Target, 2,3,4,5-tetrahydropyridine-2,6-dicarboxylate N-acetyltransferase: MIRKFERYIPDIDKSCFVVDNAEVIGKVKLCKNVNIWFGAVLRGDVSNIYVGKGSNIQDNCTVHTGEKSPAEIGEYVTVGHNAVIHGAKIGDNSLIGMGSIILDNAEIGSESIIGAGSLVTKNKKIPSGVLCMGSPAKVIRKLTLEEKKSLRRSAEDYIERAKNYSEY

Starting binder, a nanobody (VHH) of 118 residues: EVQLVESGGGLVQPGGSLTLSCAASGSNEIFFFMAWYRQAPGKKRELVAGILSDRTPFYMDSVKGRFTISRDNAKNSVYLQMNSLRAEDTAVYYCAAQTLRDLAYIYWGQGTLVTVSS

Modelled complex:
């Protein structure tokens, strides 16, 4: 369901795929080809939520914010199943592994992987182009070129998957 | 479909050792990431150790120096040698794997129980 909060109505590009049982509420902007999957909740009732073009928010994800910590998800970002993005900034082409928790004012650099089940604590700054894992998350190493290519491919595959769901 | 089967769990006394094994099937691709997670009663599932396709290992601080992760890429298998076991290591241990083709998804095994008790 797409819902207003007070006077704020979600700004959703016509190209977006938002499944019926996802909740998109209030101060939310979804750019071109964004796809929001089953049971995801984007609740913009405190500060703004922004999702850049081509990004996916997978099944049962939660995106919420604090008063001084908006959520800013870049372009072609993959947010894996059951992830929590709370008031954080995610750089372009990055991937948030399933079950990860990203907390207020954390910043994930572009072309980076947060591995499954990771905790990125408040105010943590993760460089671009790295694999980061654990609870609390630590940088493991830089990504190879092939690994970086797989990040963009992941987002592009989800755009195509959303089109297939929409055809019927 | 990728299937992960764990083995090697059991009852062991404090200070003892166990080796966990996990065999993956259903993919000919070398996994980008293989790992062991654990879940103690009343706690969230947490990473214990992971290992990348290039064999770069990573350990949680509480197990570093006591546990050793290794993998056999030809067999699609991952191993956890657990030494100097403590009561707080008691948990269900889960094998996990991730392919480079689908970085958003992680495959889970059904788990193997490790009990460290006198």
């Amino acid at each position: 369901m797409i819902r207003k909060f007070e006077r704020y109505i979600p700004d959703i590009d016509k190209s977006c795929f938002v499944v019926d049982n996802a909740e998109v509420i209030g101060k939310v902007k979804l750019c071109k080809n964004v796809n929001i999957w089953f049971g995801a909740v984007l609740r913009g009732d405190v500060s703004n939520i922004y999702v850049g073009k081509g990004s996916n928010i997978q099944d049962n994800c939660t995106v919420h914010t604090g008063e001084k910590s908006p959520a800013e998800i870049g372009e072609y970002v993959t947010v894996g199943h059951n992830a929590v993005i709370h008031g954080a900034k995610i750089g372009d082409n990055s991937l948030i592994g399933m079950g990860s928790i990203i907390l207020d004012n954390a910043e994930i650099g572009s072309e980076s992987i947060i591995g499954a089940g990771s905790l990125v604590t408040k105010n943590k700054k993760i460089p671009s182009g790295v694999l980061c894992m654990g609870s609390p998350a630590k940088v493991i190493r830089k990504l190879t070129l092939e690994e970086k290519k797989s990040l963009r491919r992941s987002a592009e595959d989800y755009i195509e998957r959303a089109k297939n769901y929409s055809e019927y | 479909e990728v299937q992960l089967v764990e083995s090697g769990g059991g009852l062991v006394q404090p200070g003892g050792s166990l080796t966990l094994s996990c065999a993956a099937s259903g993919s000919n691709e070398i996994f980008f990431f293989m790992a062991w997670y654990r879940q103690a009663p009343g706690k969230k599932r947490e990473l214990v150790a992971g290992i990348l396709s290039d064999r770069t290992p990573f350990y949680m601080d509480s197990v570093k120096g006591r546990f050793t992760i290794s993998r056999d890429n030809a067999k699609n298998s991952v191993y956890l040698q657990m030494n100097s076991l403590r009561a707080e290591d008691t948990a269900v241990y889960y094998c996990a794997a991730q392919t480079l083709r689908d970085l958003a998804y992680i495959y889970w095994g059904q788990g193997t129980l490790v009990t460290v008790s006198s």

The site combines a hydrophobic strand surface (target Leu131, Met133 and Ile140), the adjoining Arg141, nearby loops, and a helix carrying Glu146, Glu147 and Ser150. The nanobody meets it with all three binding loops, CDR1 to CDR3, and with framework residues Tyr37 and Leu47. Numbering is sequential along each chain and follows no antibody scheme.

All structures and binding effects here are computed predictions, with no measurements behind them. Each step makes one or two swaps in the best design so far, called the reference, and is compared with it.

Binder Phe58, in CDR2, rests on target Met133 and Ile140. Does F58Y strengthen or weaken the predicted complex?

It strengthens it in the model, and the variant becomes the reference. Tyr58 keeps both contacts and also reaches target Gly134. The hydroxyl probably extends the ring toward the loop while preserving its hydrophobic fit.

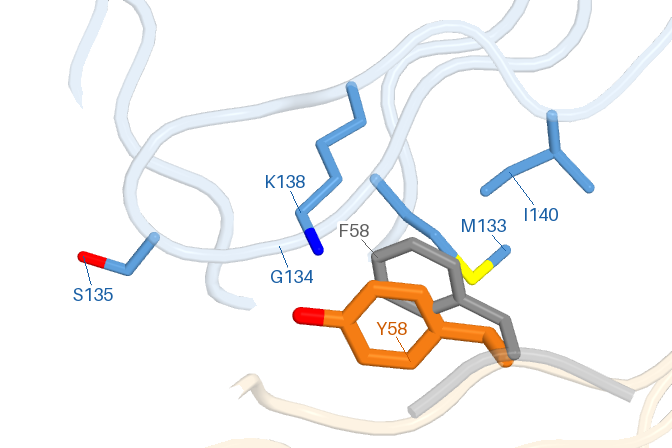
F58Y beside target Met133, Gly134 and Ile140, with the old side chain gray, the new one orange and target residues blue. Here and below, any dashes link polar atoms that lie close in one sampled model; a bond that most other predictions lack is treated as absent in the text.

Also in CDR2, Leu52 lies against target Leu131 and Arg141, and Asp54 forms a salt bridge with that arginine. Would L52K+D54S hurt the binder's grip?

Yes, predicted binding is far weaker, and the binder cannot be placed reliably. Removing a negative charge and adding a positive one beside Arg141 plausibly turns attraction into repulsion, though neither swap can be blamed alone.

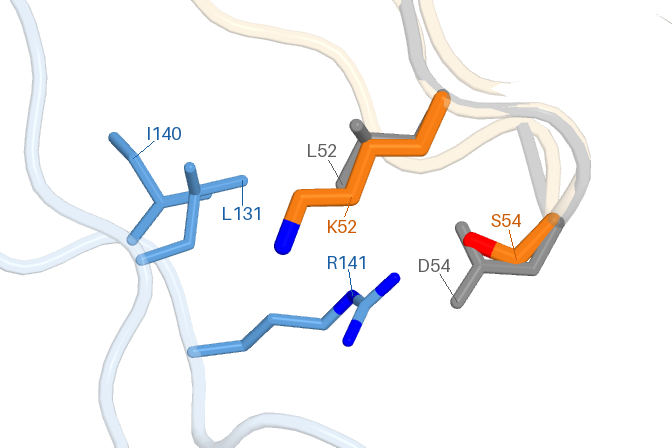
L52K+D54S laid onto the reference pose, near target Leu131, Ile140 and Arg141.

Phe33 in CDR1 touches target Met133. Leu100 in CDR3 lies along target Glu146, Glu147 and Ser150, with a backbone hydrogen bond to the serine. Is F33W+L100Q at least as good as the reference?

No, it is predicted to fall far short, with no dependable binding geometry. A bulkier ring may crowd Met133, and polar glutamine may cover the helix less well, but this step cannot separate the two.

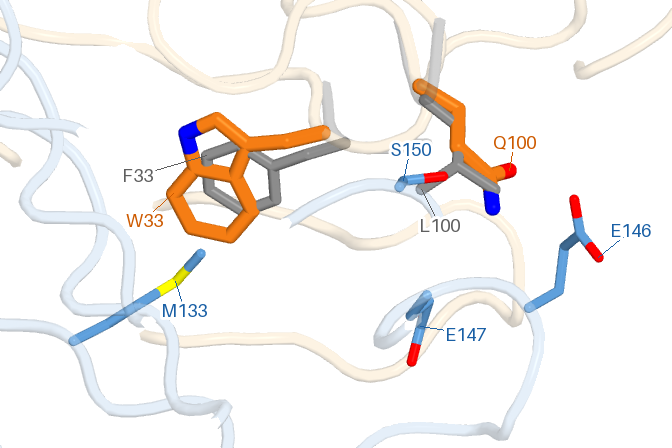
F33W+L100Q with target Met133, Glu146, Glu147 and Ser150.

L52H changes only the binder leucine that sits against target Leu131 and Arg141. Is it predicted to improve on the reference?

No, it is a large predicted setback, and the binder's position becomes uncertain. Histidine is flatter and more polar than leucine, so it probably makes a poor partner for Leu131 and the hydrocarbon stem of Arg141.

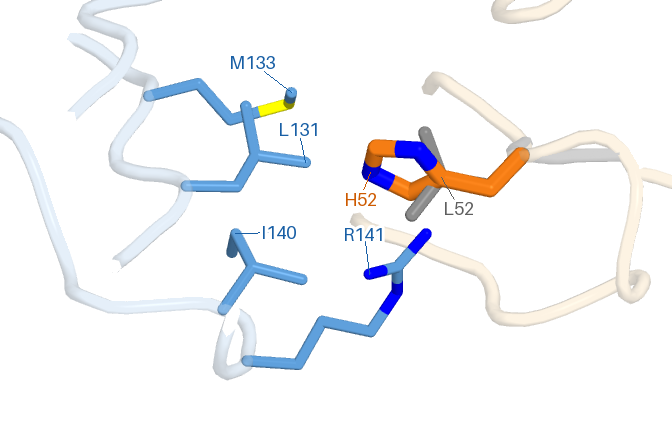
L52H overlaid on the reference pose, with target Leu131, Met133, Ile140 and Arg141.

D54N puts an amide in place of the binder carboxylate that pairs with target Arg141. Would ordering it give a better binder?

No, a far worse one is expected, and the model settles on no trustworthy pose. Asparagine keeps nearly the shape of aspartate but lacks its charge, which suggests that the salt bridge itself anchors CDR2.

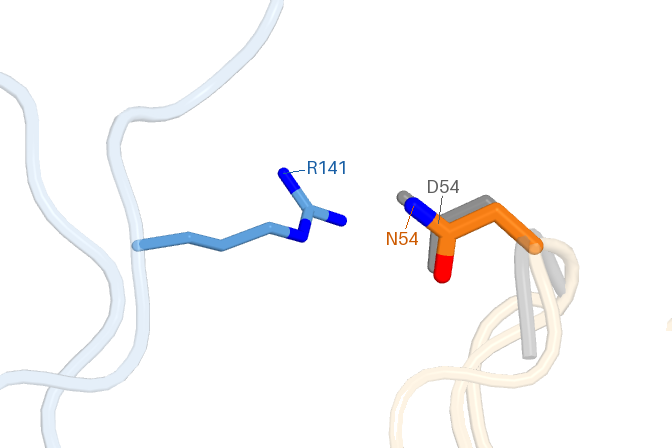
D54N beside target Arg141.

In the reference, Phe32 of CDR1 leans on target Glu147. Does binding drop with F32N?

Yes, predicted binding drops sharply, leaving no reliable contacts to inspect. A small polar side chain probably cannot fill the space that the ring occupies beside the helix.

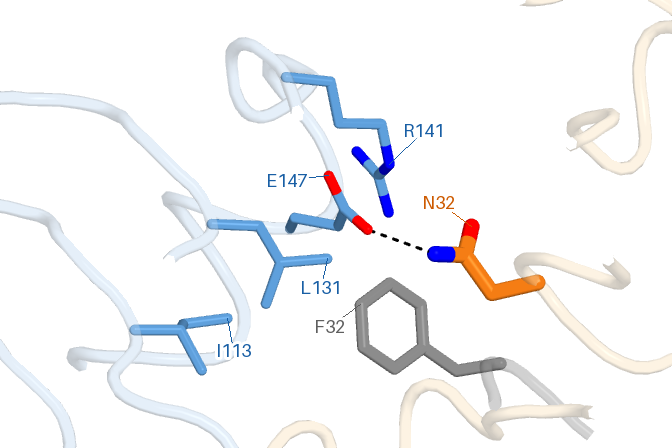
F32N among target Ile113, Leu131, Arg141 and Glu147.

F32W replaces the same binder phenylalanine, next to target Glu147, with tryptophan. Does it strengthen or weaken the complex?

It strengthens the modelled complex and is carried forward with Tyr58. Trp32 touches target Ile113, Leu131 and Glu147, and forms a hydrogen bond to the glutamate. Indole seems suited to this mixed pocket, offering a broad face to the hydrophobic residues and an NH to the acid.

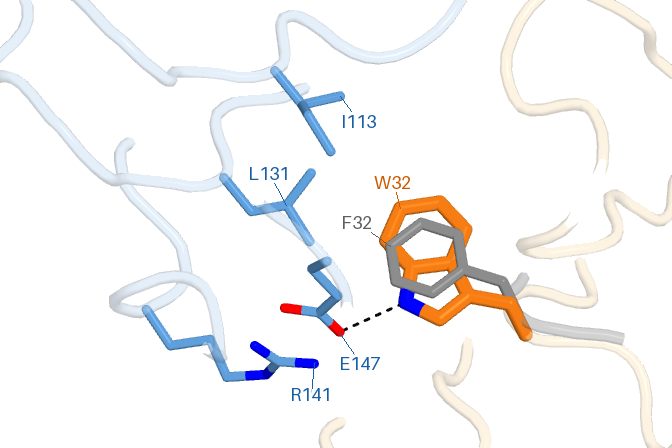
F32W among target Ile113, Leu131, Arg141 and Glu147.

Next door, binder Phe33 sits against target Met133. Would F33W on its own loosen the binder's grip?

Yes, it is predicted to weaken binding. Trp33 still touches Met133 and gains no partner, so the contacts do not explain the loss; the larger ring may fit awkwardly. The loss is smaller than with F33W+L100Q, but the reference has since changed, so the difference cannot be assigned to L100Q.

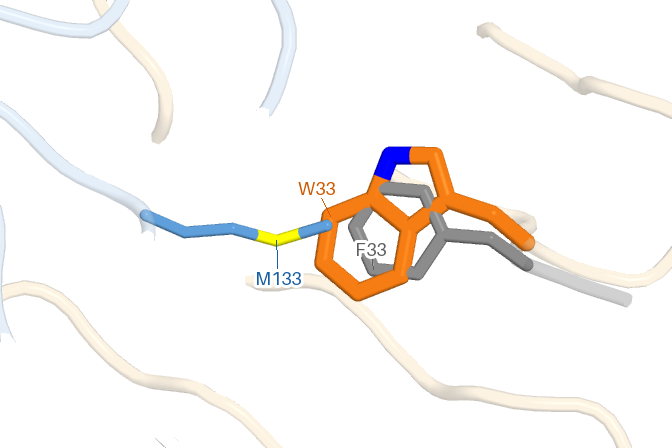
F33W beside target Met133.

Binder Tyr58 covers target Met133, Gly134 and Ile140, while Ala104 in CDR3 only grazes target Gln58, Thr78, Leu95, Met98 and Ser154. Does Y58F+A104D clear the bar set by the reference?

No, it falls short in the prediction. Asp104 hydrogen bonds to target Gln58 and Tyr158, and binder Met60 picks up the Gly134 contact that Phe58 loses. However, binder Tyr37 and Leu100 lose their hydrogen bonds to target Ala116 and Ser150, and binder Leu47 leaves Met133. The new bonds apparently do not repay these losses. Since Y58F undoes an earlier gain, the aspartate's own effect is unclear.

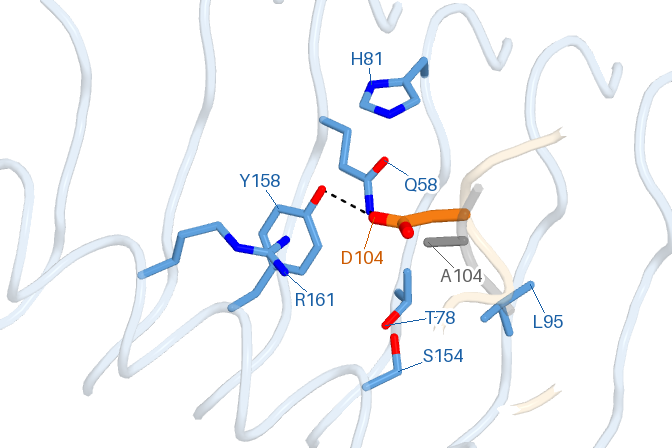
A104D with target Gln58, Thr78, Leu95, Ser154 and Tyr158.

Asn28 in CDR1 has no lasting contact with the target. Is N28T predicted to be an improvement?

No, the two come out roughly equal, and the reference stays. Thr28 makes no steady contact either, so one small polar residue probably serves as well as the other.

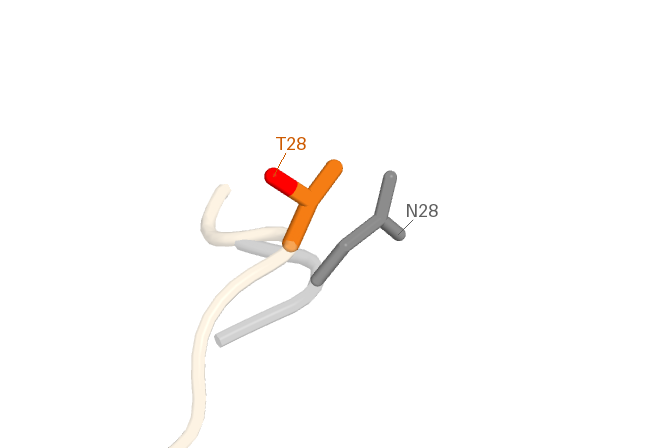
N28T, with no target residue close enough to be drawn.

Arg101 in CDR3 just brushes target Arg153. Would choosing R101Q give a better binder?

No, an equivalent one is predicted, and the swap is not kept. Gln101 is just as marginal a neighbor of Arg153, while binder Ile106 loses contact with target Ala116. The two positive charges were probably too loosely associated for removing one to matter.

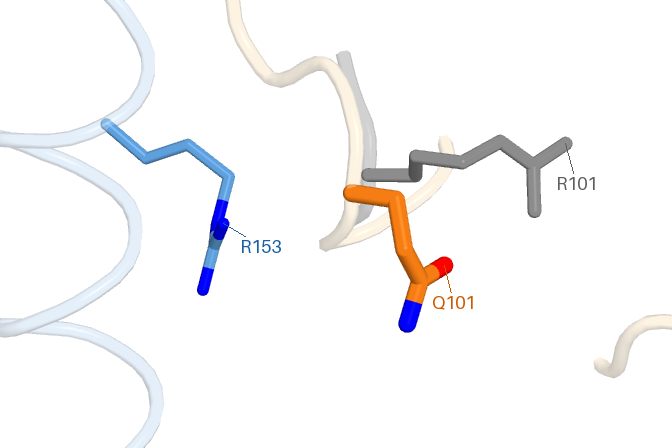
R101Q near target Arg153.

Y58S keeps a hydroxyl but removes the binder ring lying across target Met133, Gly134 and Ile140. Does binding drop?

Yes, computed binding drops. Ser58 scarcely reaches Met133 and Ile140, which suggests that a hydroxyl is no substitute for the ring's coverage of these hydrophobic side chains.

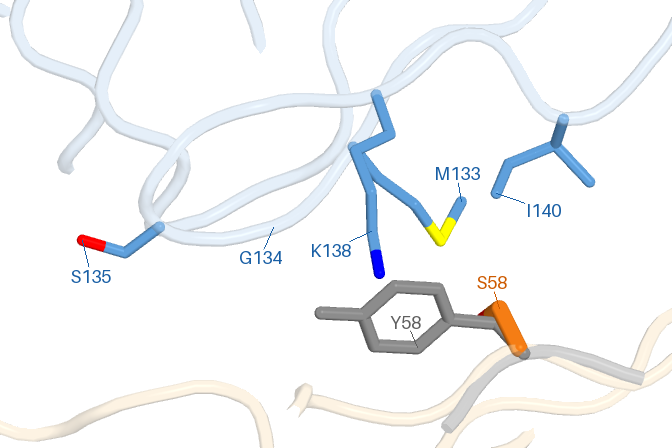
Y58S beside target Met133, Gly134 and Ile140.

Pro57 in CDR2 has no steady target contact, and binder Ala104 only skims the patch around target Gln58, Thr78 and Leu95. Does P57T+A104P strengthen or weaken the complex?

It strengthens the predicted complex, and both swaps enter the reference. Pro104 nestles against target Gln58, Thr78, Gly80 and Leu95, while Thr57 lightly meets Ile140. Binder Thr56 now touches target Arg141, and the backbones of binder Tyr59 and Leu103 hydrogen bond to target Lys138 and Ser154, respectively. Target Ser150 loses its hydrogen bond with Leu100 and its contact with Leu103. Proline may fill the patch and stiffen CDR3 while threonine lets CDR2 settle, but neither swap is tested alone.

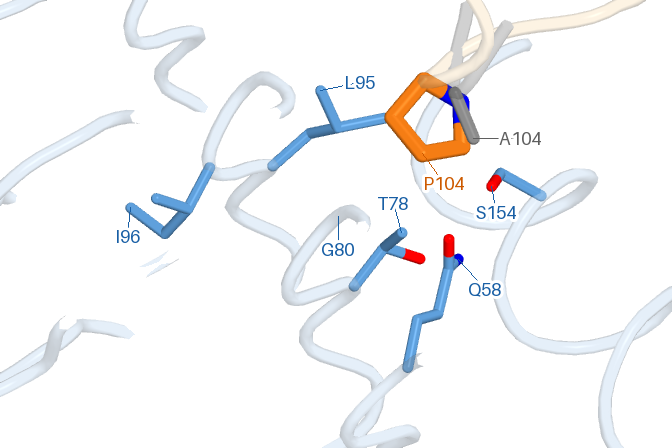
A104P with target Gln58, Thr78, Gly80, Leu95 and Ser154.

Binder Trp32 contacts target Ile113 and Leu131 and hydrogen bonds to Glu147, whereas Tyr105 in CDR3 hardly reaches target Met98. Would W32K+Y105V hurt the grip?

Yes, it would greatly weaken predicted binding, and no convincing pose emerges. Lysine could in principle pair with Glu147, but it lacks the ring's broad surface. That explanation agrees with F32N, although Val105 may contribute too.

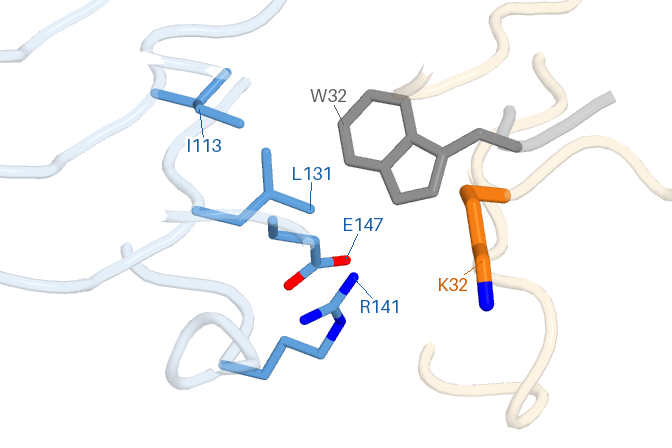
W32K among target Ile113, Leu131, Arg141 and Glu147.

In CDR3, Pro104 rests on target Gln58, Thr78, Gly80 and Leu95, and Ile106 on target Met98. Does P104T+I106M at least match the reference?

Yes, it matches it in the prediction, without replacing it. Thr104 touches target Gln58 and Tyr158, and Met106 stays on Met98. Binder Leu100 gains a backbone hydrogen bond to target Arg153 as Leu103 loses its own to Ser154, and binder Lys64 comes near the like charge of target Lys138. Gains and losses appear to cancel.

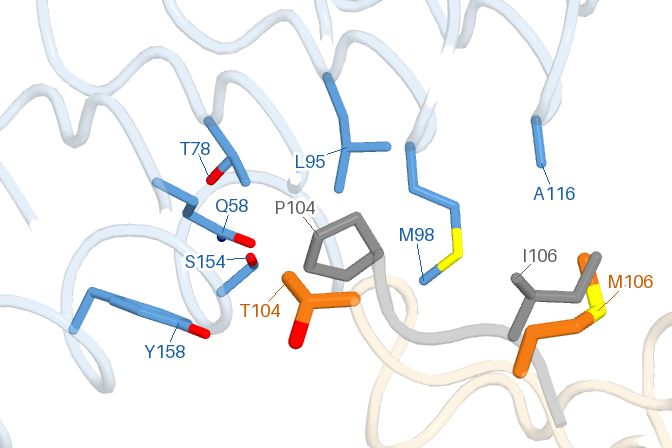
P104T+I106M with target Gln58, Thr78, Leu95, Met98 and Tyr158.

Binder Leu52 now lies against target Leu131, and binder Tyr105 is at the fringe of target Met98. Is L52I+Y105L predicted to improve on the reference?

No, it is about level, so the reference stands. Ile52 keeps the Leu131 contact, Leu105 remains peripheral, and binder Thr56 gains a hydrogen bond to target Arg141. Unlike histidine or lysine, isoleucine preserves the aliphatic character that position 52 seems to need.

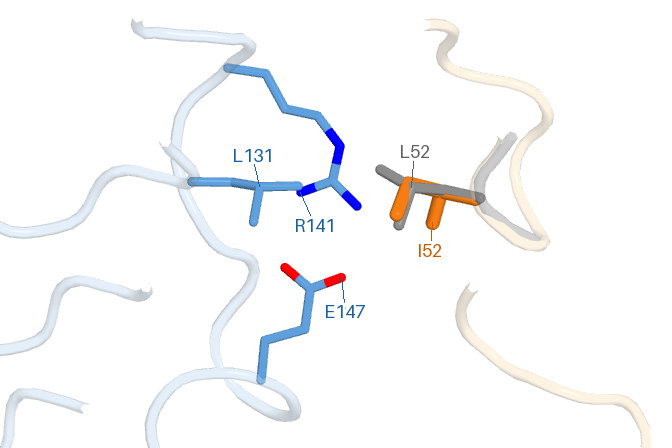
L52I near target Leu131, Arg141 and Glu147.

Binder Tyr58 now spans target Met133, Gly134, Lys138 and Ile140. Would ordering Y58W give a better binder?

No, a worse one is expected. Trp58 adds a hydrogen bond to the Met133 backbone and still covers Met133, Gly134 and Ile140. It no longer touches Lys138, however, and binder Tyr59 loses its backbone bond to that lysine. The larger ring may nudge this stretch of the binder out of place.

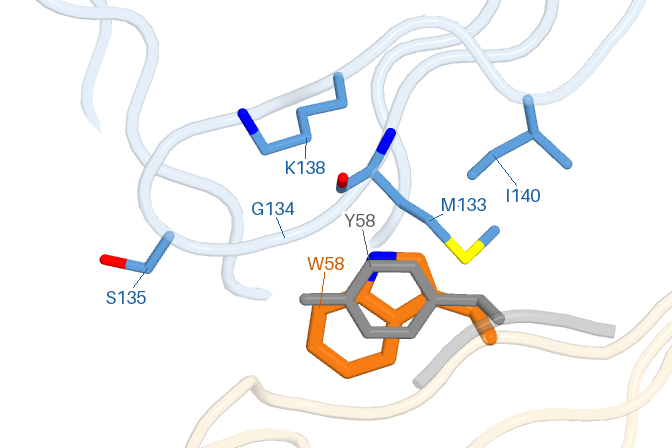
Y58W beside target Met133, Gly134, Lys138 and Ile140.

Binder Phe33 and Tyr58 both press on target Met133, with the tyrosine also meeting Gly134, Lys138 and Ile140. Does binding drop with F33T+Y58E?

Yes, it drops steeply in the prediction, and the binder has no well-defined placement. Stripping two rings from the hydrophobic surface probably costs more than glutamate could recover near Lys138, though each swap's share is unknown.

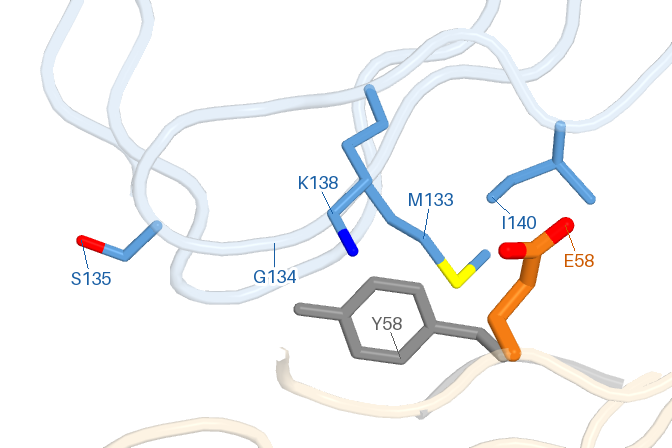
Y58E superimposed on the reference pose, with target Met133, Gly134, Lys138 and Ile140.

The best design in the series carries F32W+P57T+F58Y+A104P, and its predicted binding is far better than that of the starting nanobody. Its interface is modelled with confidence and includes a further salt bridge, from binder Asp61 to target Lys138.

Final binder: EVQLVESGGGLVQPGGSLTLSCAASGSNEIFWFMAWYRQAPGKKRELVAGILSDRTTYYMDSVKGRFTISRDNAKNSVYLQMNSLRAEDTAVYYCAAQTLRDLPYIYWGQGTLVTVSS

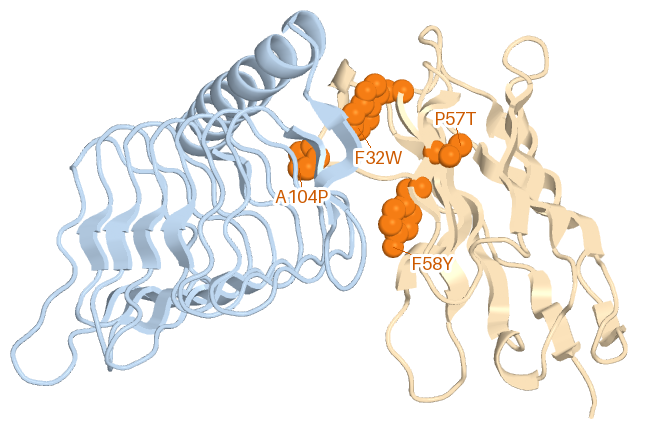
The final complex, with the target pale blue, the binder pale orange and side chains that differ from the start as orange spheres.

Against this target, the predictions favor three aromatic binder residues, each of a particular size: tryptophan at 32 between target Ile113, Leu131 and Glu147, phenylalanine at 33 on Met133, and tyrosine at 58 across Met133, Gly134, Lys138 and Ile140. They also favor an aliphatic residue at 52 against target Leu131 and a negative charge at 54 facing target Arg141. Binder Thr57 and Pro104 help as a pair, while framework Tyr37, Leu47 and Asp61 and the aliphatic CDR3 residues Leu100, Leu103 and Ile106 complete the interface. Binder positions 28 and 101 tolerate the swaps tried, and 104 to 106 accept some alternatives in combination.

The predictions argue against removing the rings, enlarging 33 or 58 to tryptophan, making 52 polar or neutralizing 54. Nor do they reward an added hydrogen bond when it comes at the expense of the contacts around it.